# Designing a minibinder around a tryptophan on an Hpt domain

A tryptophan on a helix is the landmark of this site on the Hpt domain-containing protein from Pelagovum pacificum. Around its broad ring lie hydrophobic side chains, with arginines in one direction along the chain and acidic residues in the other.

Target sequence: MRPMTPDPTPTFDARDVPSTITPSEPSEYDRGVIRQLWLDHGDTGAERQICRTITALEGALAGADRAIADGRLAEVSTYARQISRLGASIGFRSVARIAPMVEETAIRRDPAAVASTLARLTRHCDRSIYEIWDISGT

Starting minibinder, 64 residues long: MSPGERAARKKALRAELKFVELILDILRDFVENMDPPGDQEAKAKEVIGELEASRARILAKLAQ

Here is the predicted structure of the unmutated complex.
């Protein structure tokens, strides 16, 4: 039997892939940035800003994926800069930290490194969104 | 409402509750431990009040 199902639940499965639930490491977010969003915008305004930014992050990730598929590595670096700025603006520390690595690999024209680093960035975006800021109910 | 819809609704409410409690923790820490300027303290307490009301509504829905 092959356990190919994604594992969104906390129950361990045979996949050894901690990416589906949570790494044991705490979510890397900037509490000061998050605090300032609520101070500046109030509860409703801050939630709206986070939703808009997550939508833009998802769009930029999809754009980077298309650019890699088409061999347009300069565009990948542009998307990576956008992802870094967006992640930082809502306190997603790991996103803001990893996105410059994607940019760097794209500048060096190393397609395998770009693909692997973008995959890492995508996992961190998904975790940051899924773990704490689940917007599906808003 | 079907049992599947009820389970999905409760899951969404618990996720929303977790999010509200994170923001409350951040703002309460600011007020209690960071000695904020008076205008920022007042704003933080106002937003805390909004979040406490949201938390109460979510808990009430979860109890239904």
């Amino acid at each position: 039997m092959r356990p190919m199902t994604p594992d969104p639940t906390p129950t361990f499965d045979a996949r050894d892939v901690p990416s589906t639930i949570t790494p044991s490491e705490p979510s890397e977010y900037d509490r000061g940035v998050i605090r300032q969003l609520w101070l500046d915008h109030g509860d409703t305004g801050a939630e709206r800003q986070i939703c808009r930014t997550i939508t833009a992050l998802e769009g930029a990730l999809a754009g980077a994926d298309r650019a890699i598929a088409d061999g347009r590595l300069a565009e990948v670096s542009t998307y990576a800069r956008q992802i870094s700025r967006l992640g930082a603006s809502i306190g997603f520390r790991s996103v803001a930290r990893i996105a410059p690595m994607v940019e760097e690999t794209a500048i060096r024209r190393d397609p395998a490194a770009v693909a692997s680093t973008l995959a890492r960035l995508t996992r961190h975006c998904d975790r940051s969104i899924y773990e704490i800021w689940d917007i599906s109910g808003t | 409402m079907s049992p599947g819809e009820r389970a999905a609704r409760k899951k969404a409410l618990r996720a929303e509750l977790k999010f509200v409690e994170l923001i409350l923790d951040i703002l309460r820490d600011f007020v209690e431990n960071m000695d904020p300027p008076g205008d920022q303290e007042a704003k933080a307490k106002e937003v805390i009040g909004e979040l406490e009301a949201s938390r109460a509504r979510i808990l009430a829905k979860l109890a239904q």

That tryptophan is W38. In the starting design it met F19 and I23 from the binder's first helix and V47 from the second. A script introduced mutations one at a time, each on the best design so far, here called the working design. All structures and binding changes below came from computational prediction, and none was measured in the lab.

## Step 1: L51W

L51W: a far worse binder, according to the prediction. L51, on the binder's second helix, had rested against the target's D43. With tryptophan there, the model found no reliable way to dock the binder, perhaps because the ring needed more room than the spot offered. The leucine stayed.

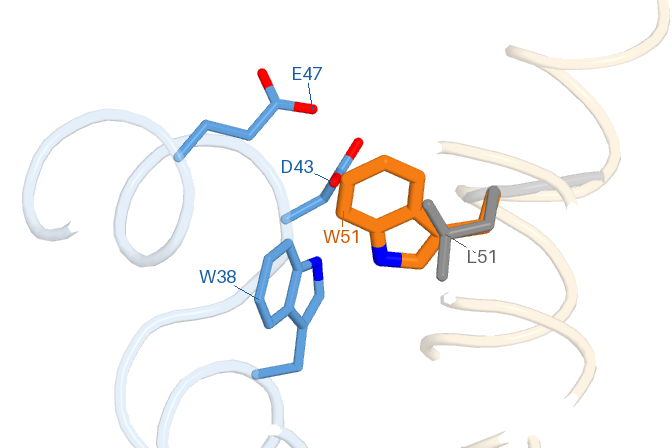
L51W near the target's W38, D43 and E47, with the old side chain in gray, the new one in orange and target residues in blue. These views use one predicted model apiece and draw its polar contacts as dashes; the text follows the consensus of the predictions, so the two can differ.

## Step 2: I26W

Incorporating I26W reduced the predicted affinity. I26, on the first helix, had packed against the target's R31, I34 and R35. Tryptophan lost R35, and the binder shifted, breaking the salt bridge between its D25 and the target's R31 and pulling its M34 off R35. New contacts from the binder's L27 and L51 apparently did not compensate, and the mutation was dropped.

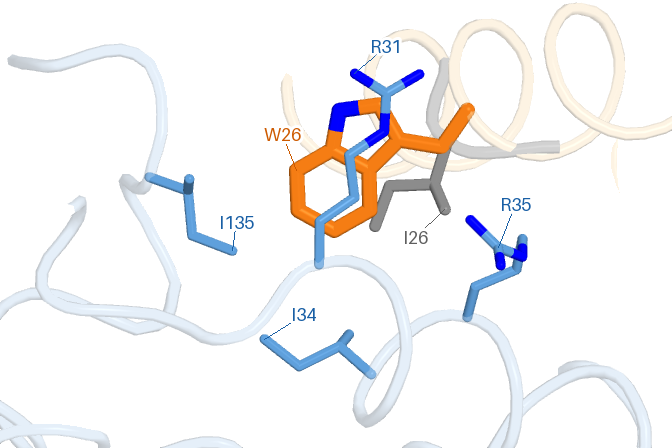
I26W beside the target's R31, I34, R35 and I135.

## Step 3: K43G

The K43G form of the binder was predicted to grip the target far less tightly. K43, on the second helix, had lain against the target's L39, which glycine only grazed. The binder moved, gaining contacts through L27 and D29 but losing the one made by M34. Glycine removes packing surface and tends to loosen helices, and either could have mattered. K43 was retained.

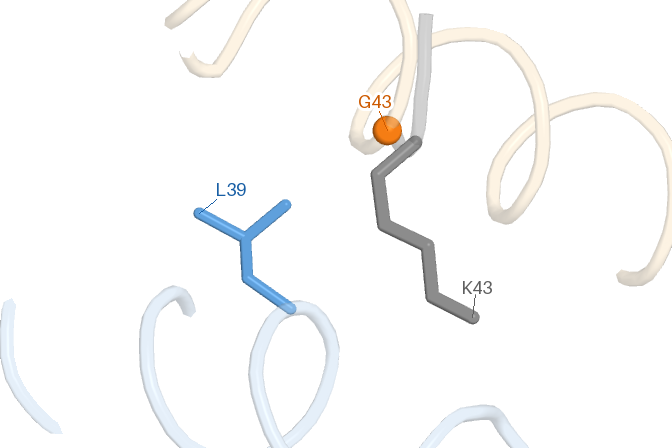
K43G next to the target's L39.

## Step 4: A44V

By the model's reckoning, the A44V variant was a far weaker binder than the working design. A44, on the second helix, had only brushed the target's L39, yet valine left the binder's placement uncertain. Its branched side chain may have crowded the spot or suited the helix poorly, and alanine remained.

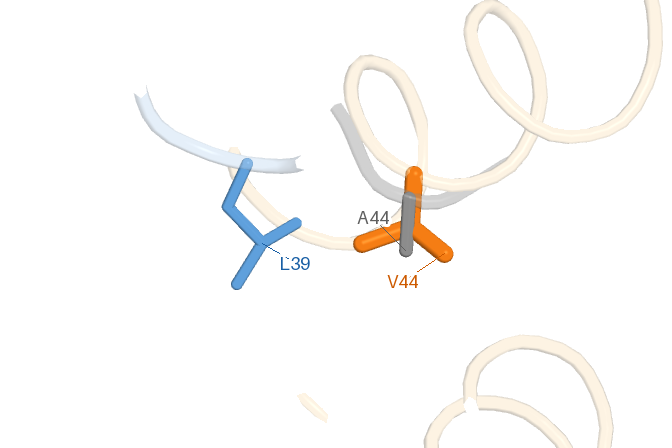
A44V and the target's L39.

## Step 5: A15G

When the binder took on A15G, the result was essentially no change in modelled binding. A15, on the first helix, had no consistent contact with the target, and glycine made only glancing contact with the target's I132 and W133. The mutation was not carried forward.

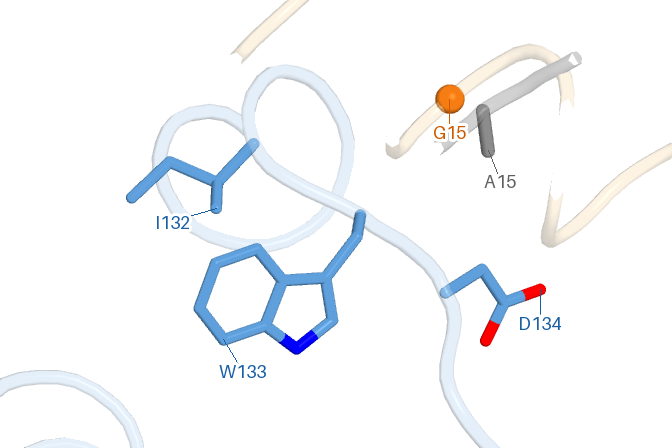
A15G near the target's I132, W133 and D134.

## Step 6: I26M

I26M: a far worse binder in the model. Methionine still met the target's R31 and I34 but gave up R35, which the binder's L27 picked up. Since methionine is also hydrophobic, the result suggested that isoleucine's compact, branched shape mattered here. I26 stayed.

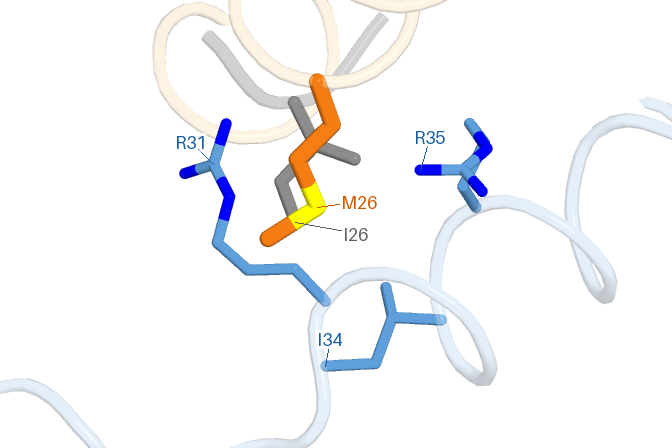
I26M among the target's R31, I34 and R35.

## Step 7: L51Y

Incorporating L51Y sharply reduced the computed affinity. Where leucine had packed on the target's D43, tyrosine gave no dependable arrangement of the complex. As with tryptophan, a rigid ring may have been a poor fit, and it was discarded.

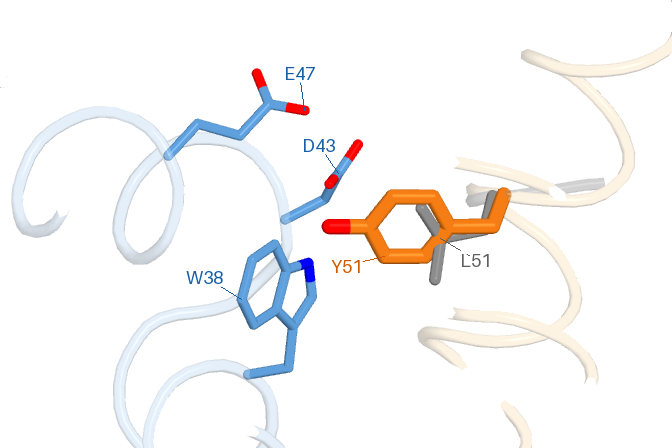
L51Y with the target's W38, D43 and E47.

## Step 8: A44Y

The A44Y form was expected to hold the target far less tightly. Alanine's light touch on the target's L39 gave way to a complex the model could not settle. Together with valine, this pointed to little room for hydrophobic bulk at binder position 44. The working design was unchanged.

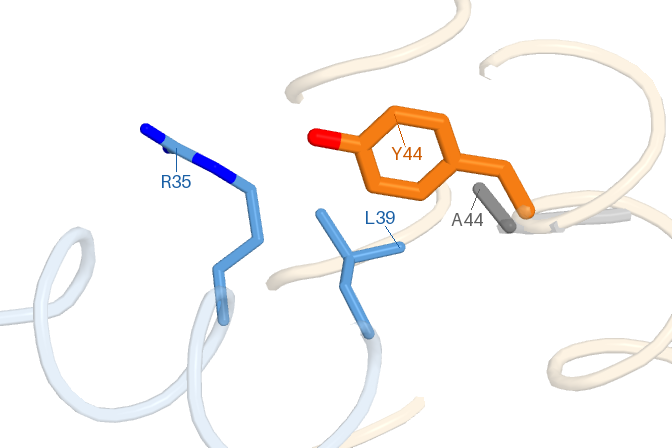
A44Y near the target's R35 and L39.

## Step 9: S54R

By the model's reckoning, S54R made a stronger binder than the working design. S54, on the second helix, had scarcely reached the target's D43. Arginine formed salt bridges with both D43 and the nearby E47 as the binder adjusted its position. Its length and positive charge probably let it use an acidic patch that serine could not. S54R joined the working design.

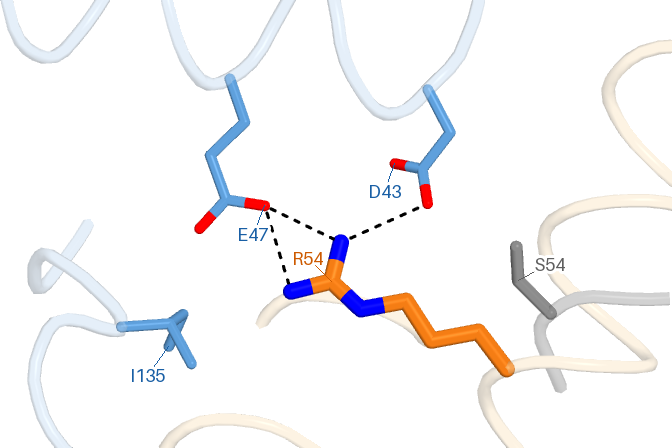
S54R with the target's D43, E47 and I135.

## Step 10: L22W

Adding L22W brought an improvement in predicted binding. L22, on the first helix, had begun against the target's Y29, but by this stage it only skimmed R31. Tryptophan packed against the target's Y29, I34 and I135, likely covering hydrophobic surface that leucine had left open. The working design now carried S54R and L22W.

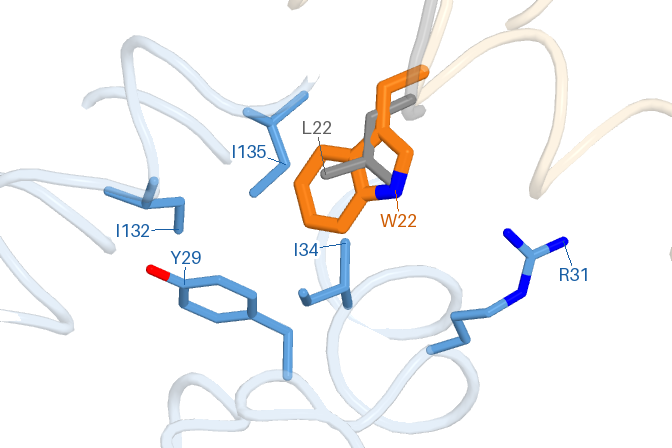
L22W among the target's Y29, R31, I34, I132 and I135.

## Step 11: A44D

A44D: a worse binder, as computed. Unlike alanine, aspartate packed fully on the target's L39 and formed a salt bridge with R35. The binder shifted, however, and its F19, L27 and F30 lost the target's I132, W38 and L39 respectively. That packing seems to have been worth more than the additions, which included a hydrogen bond from the binder's W22 to the target's E25. A44 was kept.

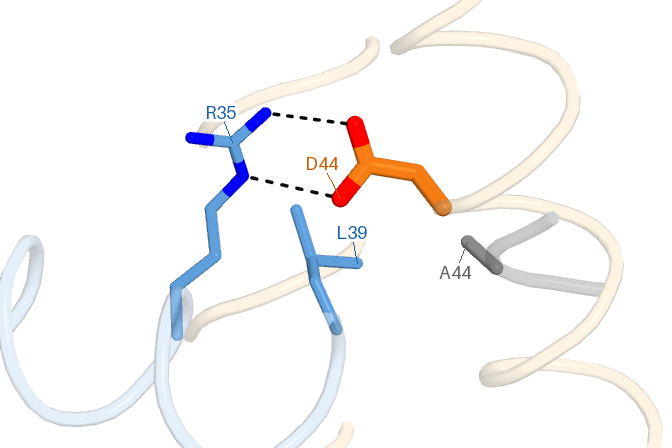
A44D beside the target's R35 and L39.

## Step 12: L51H

Incorporating L51H greatly reduced the predicted affinity. Histidine preserved leucine's packing on the target's D43 and added a hydrogen bond to it. But the binder moved, and although its A15 gained the target's I135, its K18, W22 and L27 came away from the target's S136, I135 and W38 respectively. The ring may have been accommodated at the first helix's expense, and it was not adopted.

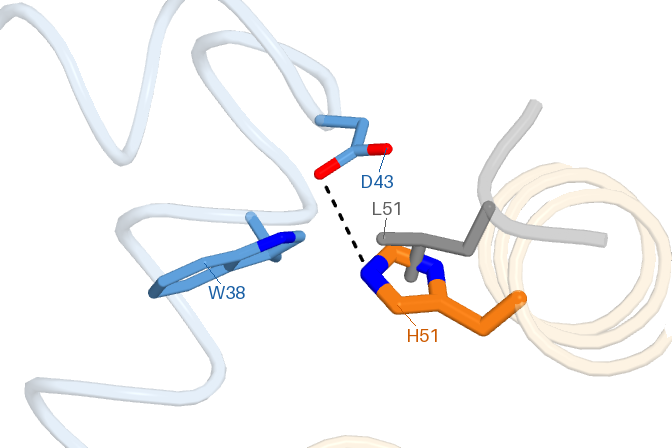
L51H next to the target's W38 and D43.

## Step 13: W22I

The W22I form gripped the target less tightly in the model. Isoleucine made no lasting contact where tryptophan had spanned the target's Y29, I34 and I135, and the binder's K18 lost the target's S136. Like leucine, it was probably too small to cover this patch, so W22 remained.

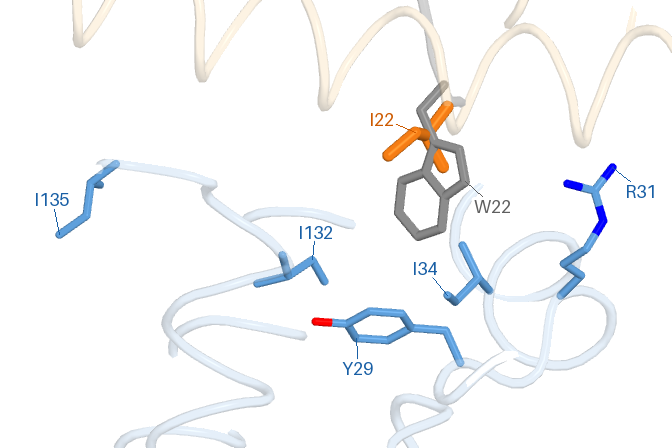
W22I with the target's Y29, R31, I34, I132 and I135.

## Step 14: I26W

Tried on the updated working design, I26W was reckoned by the model to be a far weaker binder. Tryptophan again held the target's R31 and I34 but lost R35. The binder's W22 also lost the target's I34, hinting that the neighbouring rings competed for space, while its K18 left S136 and its L27 traded W38 for R35. Isoleucine stayed in place.

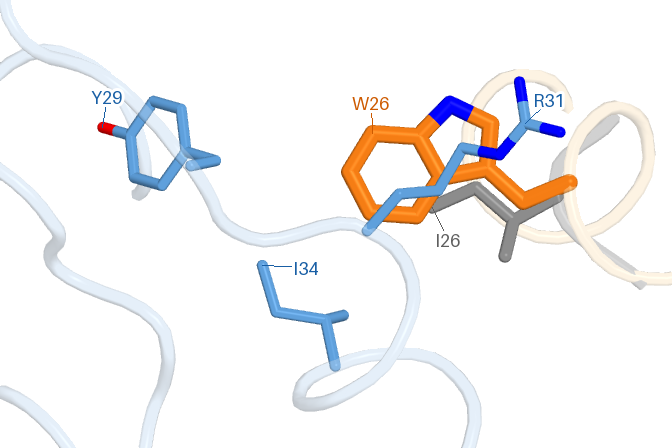
I26W near the target's Y29, R31 and I34.

## Step 15: L27Q

When the binder took on L27Q, the result was a loss of predicted binding. L27, on the first helix, had by now come to lie against the target's W38. Glutamine instead packed on the target's R35 and hydrogen-bonded to its backbone. Giving up leucine's hydrophobic contact appeared to be a poor trade, even though the binder's L51 now reached W38. The mutation was set aside.

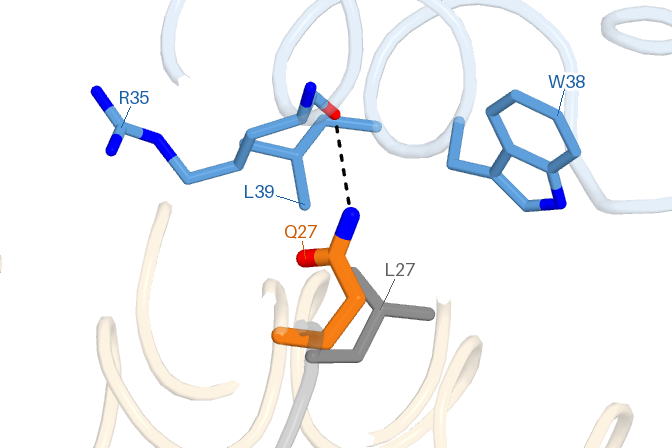
L27Q beside the target's R35, W38 and L39.

## Step 16: A7E

A7E: no real change in computed binding. Neither alanine nor glutamate made steady contact with the target from this position early in the first helix, which probably explains the indifference. The working design kept alanine.

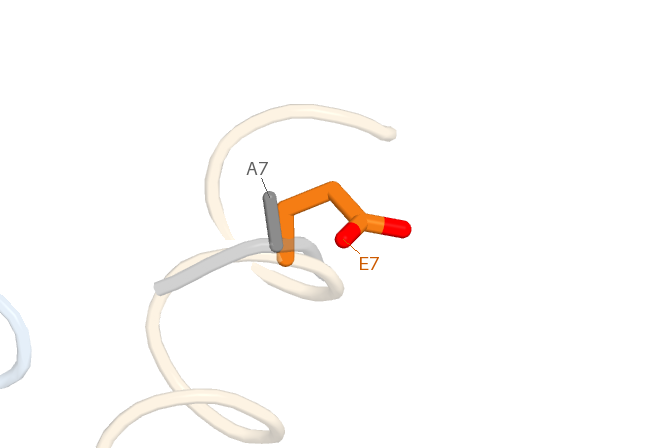
A7E, with no target residue close enough to be drawn.

## Step 17: L27E

Incorporating L27E cut the modelled affinity steeply. Leucine had packed against the target's W38, whereas the glutamate variant could not be placed with confidence. That left no contacts to inspect, but a charge beside the ring would plausibly cost more than neutral glutamine did. L27 was retained.

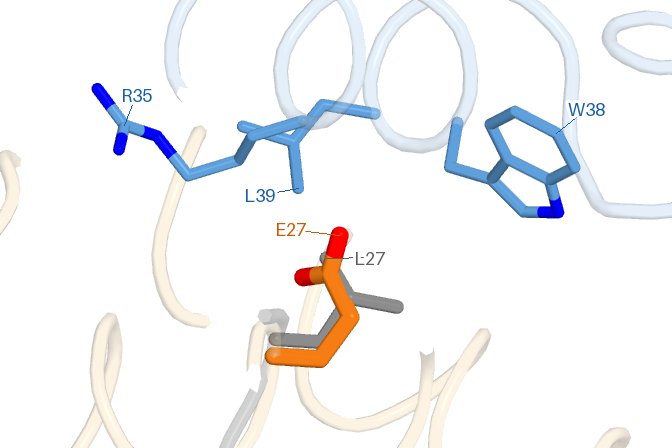
L27E with the target's R35, W38 and L39.

## Step 18: D29E

The D29E form was predicted to grip the target about as tightly as before. D29, on the binder's first helix, had only grazed the target's R31, and the longer glutamate made a salt bridge with it. The new contact brought no evident benefit, possibly because the binder's D25 already paired with that arginine. The mutation was left out.

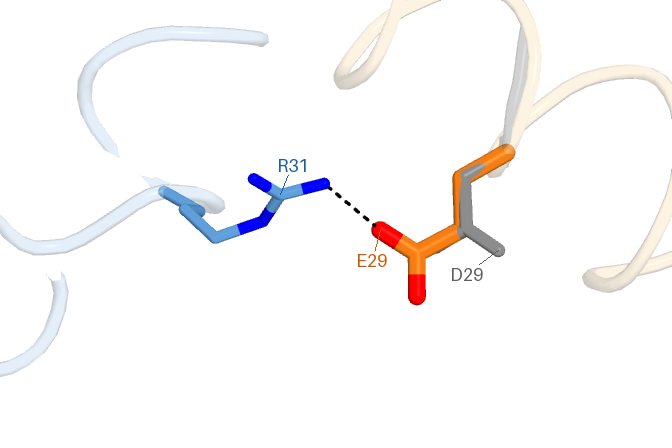
D29E and the target's R31.

## Step 19: K43N

By the model's reckoning, the K43N variant was about as good a binder as the working design. Asparagine replaced lysine's packing on the target's L39 with a hydrogen bond to its backbone, and a shift brought the binder's L27 against L39. Unlike glycine, it kept a direct hold on that residue, which may be why it was tolerated. The working design kept K43.

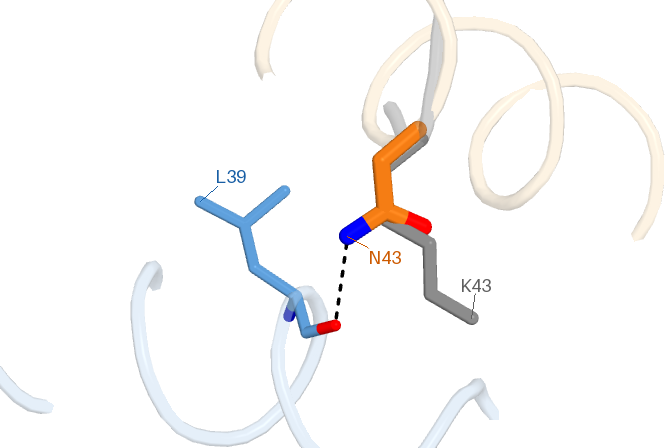
K43N beside the target's L39.

## The final design

The best design carried S54R and L22W. It was predicted to bind far better than the starting design, and the model was confident in its interface.

Final sequence: MSPGERAARKKALRAELKFVEWILDILRDFVENMDPPGDQEAKAKEVIGELEARRARILAKLAQ

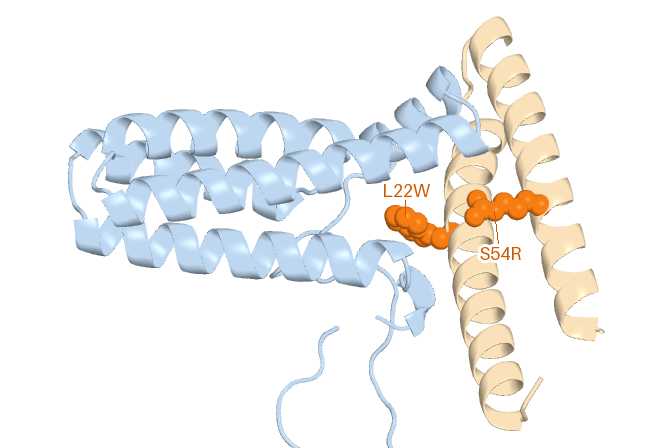
The whole final complex, with the target in pale blue, the binder in pale orange and the side chains from L22W and S54R as orange spheres.

## What this target wants from a binder

The predictions favor a hydrophobic core around the target's W38, supplied by the binder's F19, I23, L27 and V47. Of these only L27 was varied, and both polar replacements fared worse. Beyond the core, they favor a large aromatic side chain at binder position 22, facing the target's Y29, I34 and I135, and a long, positive one at 54, facing D43 and E47. The binder's D25, paired with the target's R31, and its F30, lying on R35 and L39, also belong to the modelled interface, though neither was mutated.

Elsewhere on the binder, the predictions favor isoleucine at 26 over methionine or tryptophan, leucine at 51 over any ring tried, and alanine at 44 over larger residues. Position 43 accepts lysine or asparagine, both of which engage the target's L39, but glycine is best avoided there. The mutations at 7, 15 and 29 made little difference. New hydrogen bonds and salt bridges deserve caution: where they came at the cost of packing on the target's W38, predicted binding fell.